Student: What chemical problem does this site pose for a binder?

Tutor: The target, a winged helix-turn-helix transcriptional regulator from Cyanophyceae, presents a mostly helical surface where leucine, methionine and aromatic side chains lie among charged ones. A binder has to cover the greasy parts while accommodating the charges beside them. All the structures and effects on binding here are computed, not measured.

Student: The target sequence is MQTSTQLARLEQMAERFRVLSEPTRLRILDVIGSEELNVQEICDRTGFKQANVSRHLRLLRDVKAIACRQSGHFHYYRVIDPLMLQCWQCNHNSCSRESSLSQH

The starting design, a 76-residue minibinder that meets the target with two helices, is MDEDDEDDEEERRRLRKRLRRRLRRIYRIIKRYYKRFKRFMRRSDDPRSPWWRRIEEFIRELIEEAEELREELERD

Folding the sequences together gives this model.
């Protein structure tokens, strides 16, 4: 029985979902997209203030949705969440698969 | 020696109760924030629909794994 390790993993997944389900953080992820941006560039694209963006970036990094790379005095952020990356690639290729969720 | 066995069983029972409580907390987090997420996505019903489906598939997998663990914990 691997219950303690499995539970810890599930707790991390639930926290990741909590962080990713917040609209402001989703918008930050959307403006980064497949690029690598520093905080000022994210602020410029979102219109959010630097303190607000920095707080959200910390939360996103804590759940491994983004990664940070230092270059000189600047920190650059990129999306590393596999689910988010797949969404951008799928949006690039329009799929016409029908599903039961689209029925009325 | 019998007391050592009883202490071990009580410790295992306490551990399983803590694990069940933690798992219930996971379910509450999922339920609360999934509802918020669905409300947000309904208001932005536009080309991001496949993206919403991807996140919904992730949460469905999370729920499935949580259910399997819950059934294991409740067997004892």
């Amino acid at each position: 029985m691997q219950t303690s390790t499995q539970l810890a993993r599930l707790e991390q997944m639930a926290e990741r979902f909590r962080v990713l389900s917040e609209p402001t953080r989703l918008r930050i992820l959307d403006v980064i997209g497949s690029e690598e941006l520093n905080v000022q560039e994210i602020c410029d694209r979102t219109g959010f203030k630097q303190a607000n963006v920095s707080r959200h970036l910390r939360l996103l990094r804590d759940v491994k949705a983004i990664a940070c790379r230092q270059s000189g005095h600047f920190h650059y952020y990129r999306v590393i969440d596999p689910l988010m990356l797949q969404c951008w690639q799928c949006n690039h290729n329009s799929c016409s698969r029908e599903s039961s969720l689209s029925q009325h | 020696m019998d007391e050592d066995d009883e202490d071990d069983e009580e410790e295992r029972r306490r551990l399983r109760k803590r694990l069940r409580r933690r798992l219930r907390r996971i379910y509450r987090i999922i339920k609360r924030y999934y509802k918020r997420f669905k409300r947000f996505m309904r208001r932005s019903d536009d080309p991001r629909s496949p993206w919403w489906r991807r996140i919904e598939e992730f949460i469905r997998e999370l729920i499935e794994e949580a259910e399997e663990l819950r059934e294991e914990l409740e067997r004892d």

What does the swap R22M do?

Tutor: R22, in the binder's first helix, lies against target L7 and forms a salt bridge with target E11. Methionine is expected to reduce affinity sharply. The binder no longer has a reliable predicted position, so its contacts can't be read. Methionine is long and flexible but uncharged, which suggests that the pairing with E11 matters.

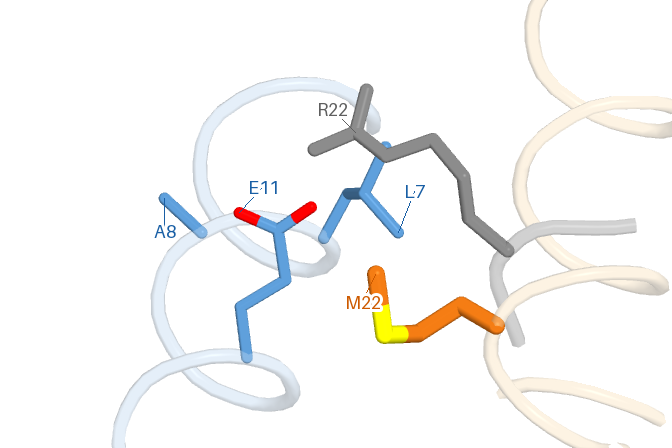
Close-up of R22M with target L7, A8 and E11, showing the old side chain in gray, the new one in orange and the target's residues in blue. Throughout, dashed lines are the polar contacts of just the one model drawn; the discussion ignores those that don't recur across predictions.

Student: What about R36K, farther along that helix?

Tutor: Binder R36 only grazes E22, in a target loop. The swap is expected to leave affinity about the same. Lysine grazes E22 too, and such a marginal contact probably accepts either positive side chain. The starting design remains the current lead.

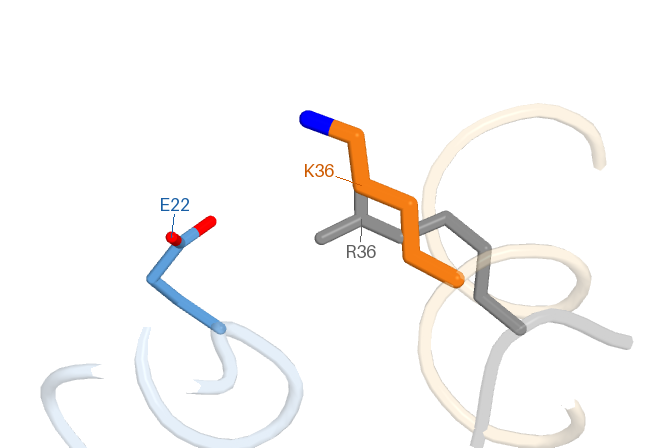
Close-up of R36K with target E22.

Student: And Y34L?

Tutor: Y34, also in the binder's first helix, rests against the ring of target F17. Leucine is expected to hurt. The prediction can't place this design with confidence, so any reason is tentative, but a shorter, branched side chain may fit poorly in the space beside F17.

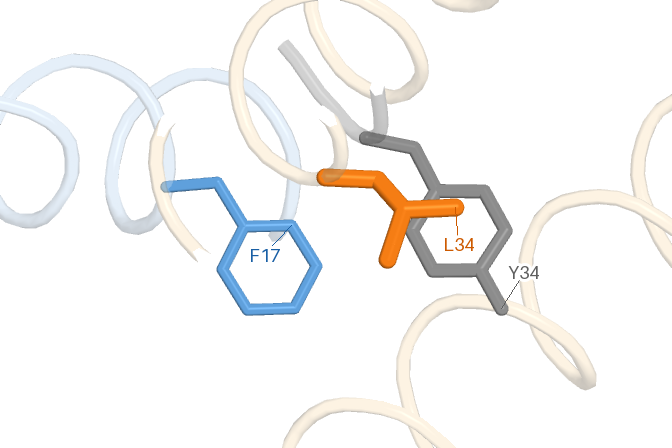
Close-up of Y34L with target F17.

Student: What happens with R22F?

Tutor: This replaces the arginine that touches target L7 and pairs with E11. A large drop in affinity is expected, and again no dependable binding arrangement emerges. Phenylalanine could in principle cover a leucine, but like methionine it offers nothing to the carboxylate of E11.

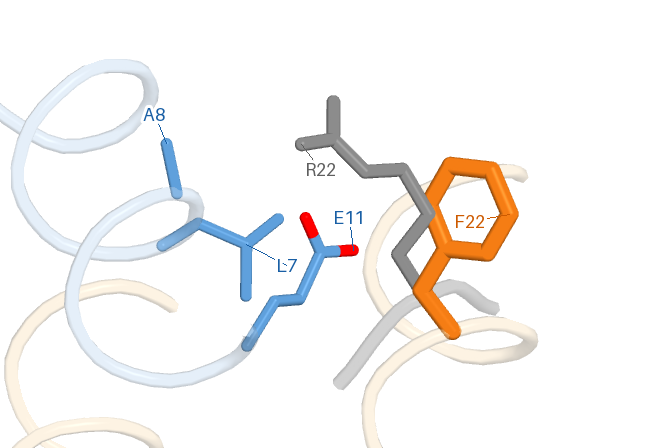
Close-up of R22F, laid onto the earlier design's pose, with target L7, A8 and E11.

Student: How does R22K compare with the current lead?

Tutor: Here lysine takes arginine's place beside target L7 and E11. It is expected to hurt, though less than the uncharged swaps. Lysine keeps both the L7 contact and the salt bridge. Elsewhere, binder W51 gains target W88, while binder Y34 loses target F17 and binder L62 loses target L10. Charge seems to be only part of the requirement: arginine's longer reach and broad, flat tip may seat the helix better.

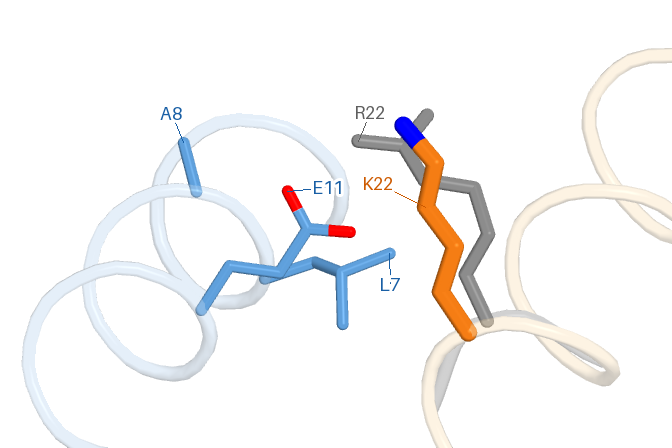
Close-up of R22K with target L7, A8 and E11.

Student: What does Y34M do?

Tutor: It removes the binder tyrosine that leans on target F17. Expected affinity is essentially unchanged, so the current lead stays. Methionine only brushes F17, and binder R22 adds nonpolar contact with target E11. An aromatic ring is apparently dispensable here, and methionine's flexible, unbranched chain may adapt where leucine's cannot.

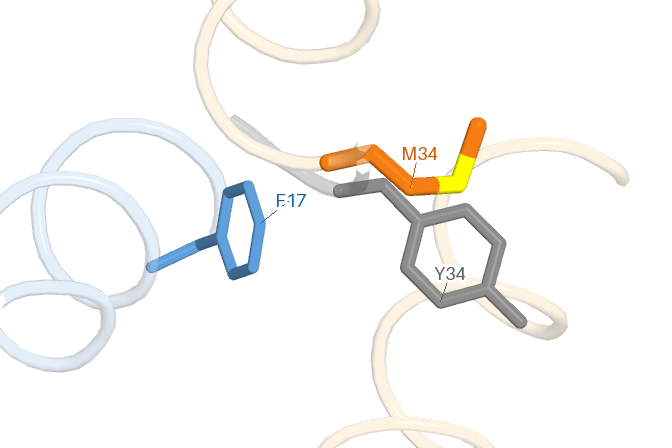
Close-up of Y34M with target F17.

Student: What about W51I, in the second helix?

Tutor: Binder W51 sits against target L26, M84 and C87. Isoleucine is expected to enhance affinity, and this design becomes the current lead. I51 keeps L26 and M84, gives up C87, and reaches L29 and W88. Binder I55 also picks up target M84, while binder F40 loses target L26. The likely reason is shape: a compact, branched side chain can settle into this hydrophobic patch in a way that a broad ring cannot.

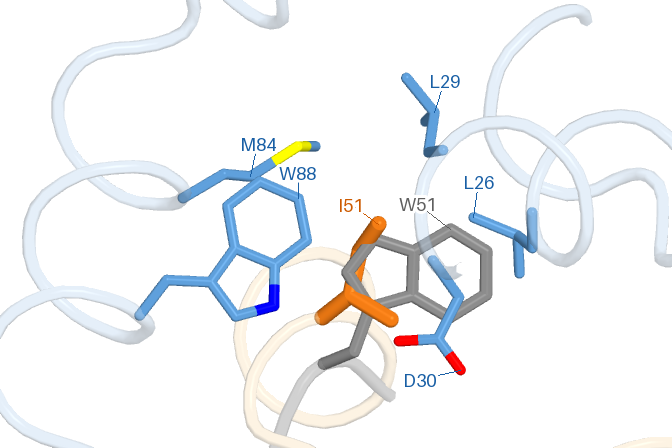
Close-up of W51I, with the old binder laid onto the new pose, and target L26, L29, D30, M84 and W88.

Student: And adding R54L to that?

Tutor: In the current lead, binder R54 is about a turn from I51 and makes only faint contact with target L83 and M84. The swap is expected to help, so W51I/R54L is carried forward. Leucine nestles against L83, M84 and C87. Binder L69 gains target Q6, although binder I55 lets go of M84 and binder E65 of target L10. These neighbors of position 54 are largely nonpolar, so leucine probably covers them without the cost of keeping a charge there.

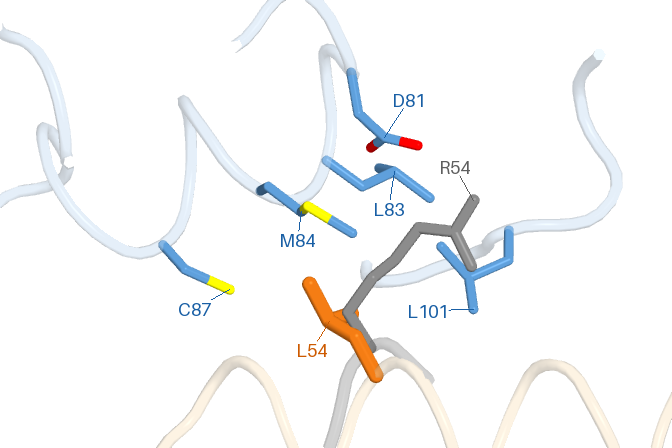
Close-up of R54L with target D81, L83, M84, C87 and L101.

Student: How does R22Q fare?

Tutor: Binder R22 still lies along target L7 and bridges to E11. With glutamine, affinity is expected to fall steeply, and the binder's placement becomes uncertain. Glutamine can donate hydrogen bonds but is neutral and shorter, so polarity alone doesn't seem to substitute for a positive charge.

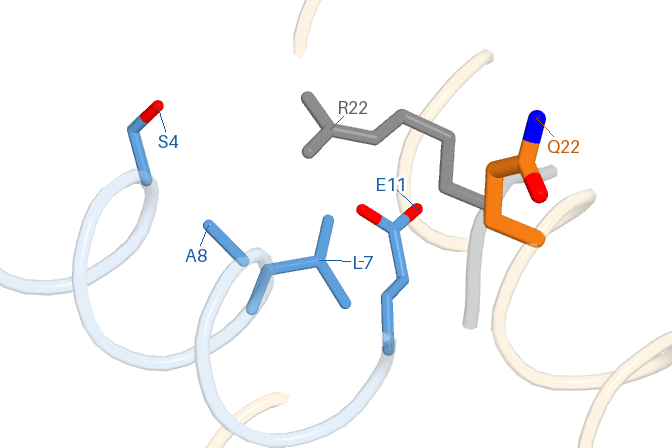
Close-up of R22Q, laid onto the earlier design's pose, with target S4, L7, A8 and E11.

Student: What about I51F?

Tutor: In the current lead, binder I51 contacts target L29, M84 and W88. Phenylalanine is expected to hurt badly. It touches L26, M84 and C87, just as the original tryptophan did, and loses L29 and W88. Binder R48 regains a salt bridge with target D30, which evidently doesn't compensate. Both aromatic residues miss L29, supporting the idea that this patch favors isoleucine's compact shape.

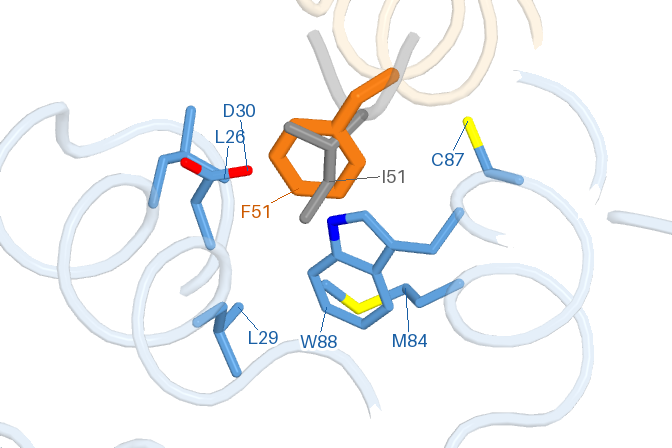
Close-up of I51F with target L26, L29, D30, M84, C87 and W88.

Student: What does Y33F do?

Tutor: Y33, in the binder's first helix, lies against target F17 and R18, and the swap removes only its hydroxyl. It is expected to reduce affinity greatly. The binder shifts, and the ring now meets F17, L20 and S21 instead of F17 and R18. Binder I26 and I29 gain contacts, but binder Y34, F37 and F40 lose target F17, S21 and P23, respectively. The hydroxyl may hold the ring toward the polar edge of the site, although no hydrogen bond appears that would confirm this.

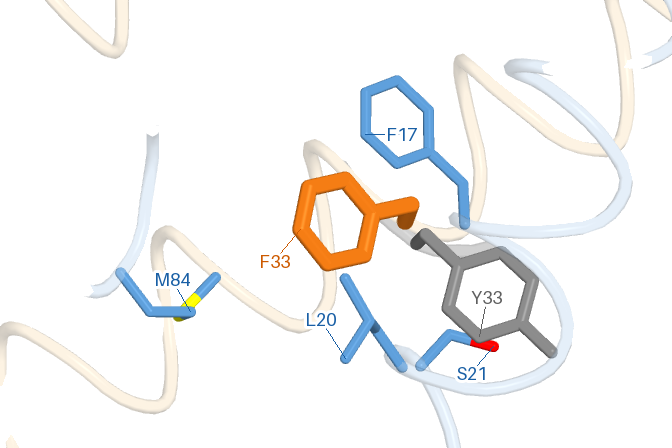
Close-up of Y33F, with the old binder laid onto the new pose, and target F17, L20, S21 and M84.

Student: And I30F?

Tutor: Binder I30, in the same helix, has no consistent contact with the target. This swap is expected to hurt substantially. The ring reaches target M13 and A14, and some other contacts form, but binder Y34 loses target F17, F37 loses S21, and P50 trades C87 for N91. The extra bulk may wedge between the helices and disturb packing farther along.

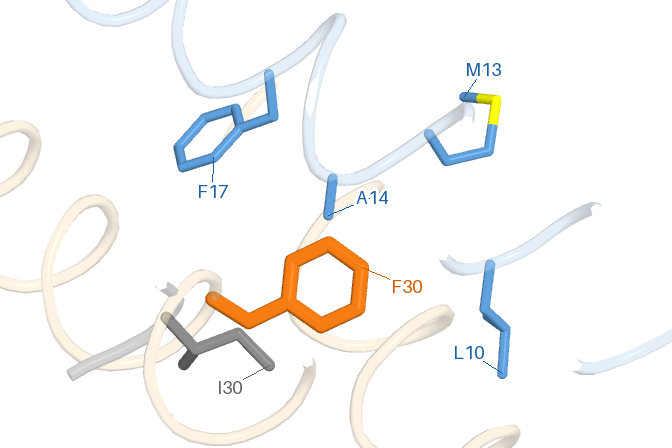
Close-up of I30F with target L10, M13, A14 and F17.

Student: What about its neighbor, with I29F?

Tutor: Binder I29 sits against the small target residue A14. Phenylalanine is expected to reduce affinity by a wide margin. It keeps A14 and adds target R18, while binder I26 gains target L7. The contacts don't explain this result, though they do show that touching more of the target need not improve a design.

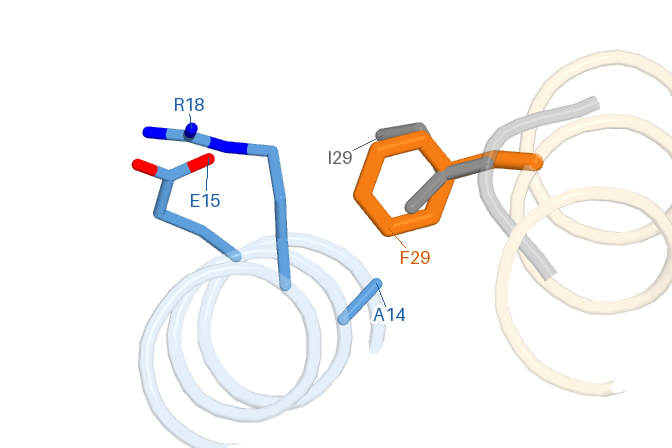
Close-up of I29F with target A14, E15 and R18.

Student: How does E57Y turn out?

Tutor: E57, in the binder's second helix, makes no lasting contact with the target. Tyrosine is expected to hurt. It finds no steady partner either, and binder L69 loses target Q6. That says little about the cause. One possibility is that an exposed glutamate supports the binder's own helix better than tyrosine does.

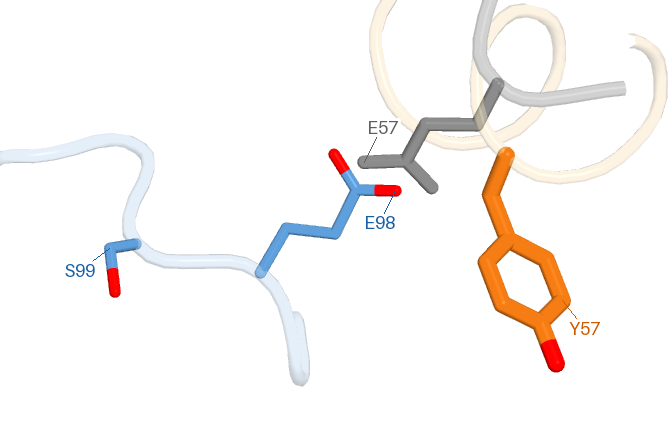
Close-up of E57Y with target E98 and S99.

Student: What happens with L62W?

Tutor: L62, in the binder's second helix, fits against target L10, M13 and A14. A large loss of affinity is expected. Tryptophan keeps those partners and adds a hydrogen bond to the backbone of L10. Despite some gains nearby, binder Y34 loses target F17, F58 loses R16, and E65 loses M13. The large ring probably pushes its neighbors out of place, costing more than the hydrogen bond returns.

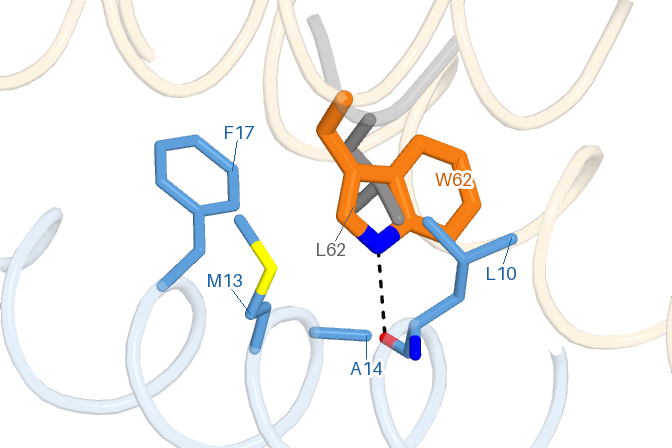
Close-up of L62W with target L10, M13, A14 and F17.

Student: And Y33W?

Tutor: This replaces the binder tyrosine lying against target F17 and R18. It is expected to hurt severely. Tryptophan retains both and adds target A14, which binder I26 and I30 now touch as well. However, binder I26 loses target L10, Y34 loses F17, and E65 loses its salt bridge with target R9. Since phenylalanine also fares poorly, the position seems to need tyrosine's particular combination of ring size and polar tip.

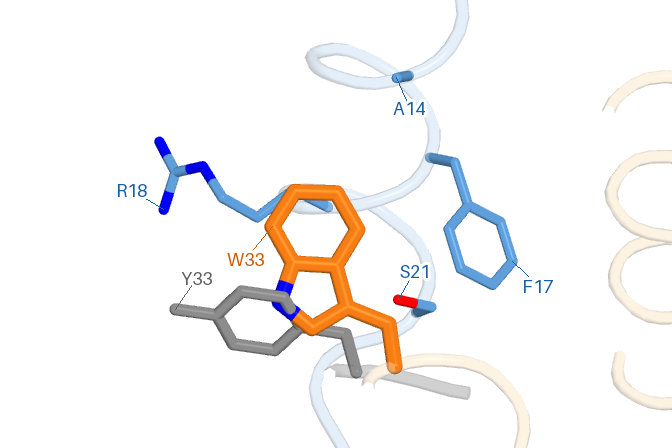
Close-up of Y33W with target A14, F17, R18 and S21.

Student: Which design is best overall?

Tutor: W51I/R54L, which has a confidently predicted interface and is expected to bind far better than the starting design. Its sequence is MDEDDEDDEEERRRLRKRLRRRLRRIYRIIKRYYKRFKRFMRRSDDPRSPIWRLIEEFIRELIEEAEELREELERD

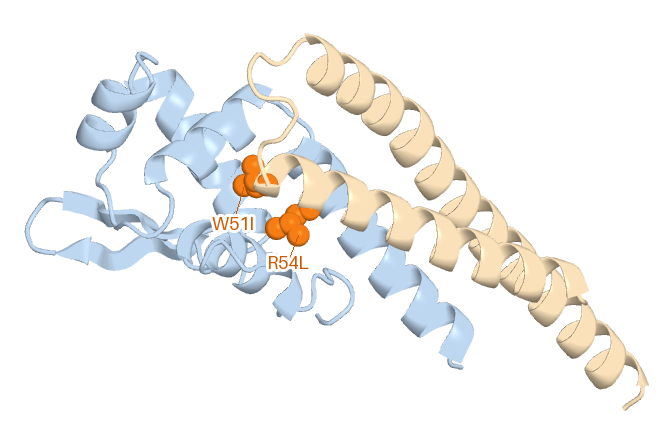
The whole final complex, with the target in pale blue, the binder in pale orange and the side chains changed from the start, W51I/R54L, as orange spheres.

Student: So what does this target want from a binder?

Tutor: The predictions favor a hydrophobic face along target L7, L10, M13, A14 and F17. Binder I29 and L62 contribute to it, as do L19, L23, I26, I55, F58, I59 and L69, which remain untested. At the patch formed by target L29, L83, M84, C87 and W88, they favor medium-sized aliphatic side chains: isoleucine at binder position 51 and leucine at 54.

They also favor arginine at binder position 22, paired with target E11, and tyrosine at 33, against target F17 and R18. Position 34 accepts tyrosine or methionine, and 36 accepts arginine or lysine. The swaps they argue against are a neutral residue at 22, leucine at 34, another ring in place of tyrosine at 33, and aromatic bulk at 29, 30, 51, 57 or 62, even where it adds contacts.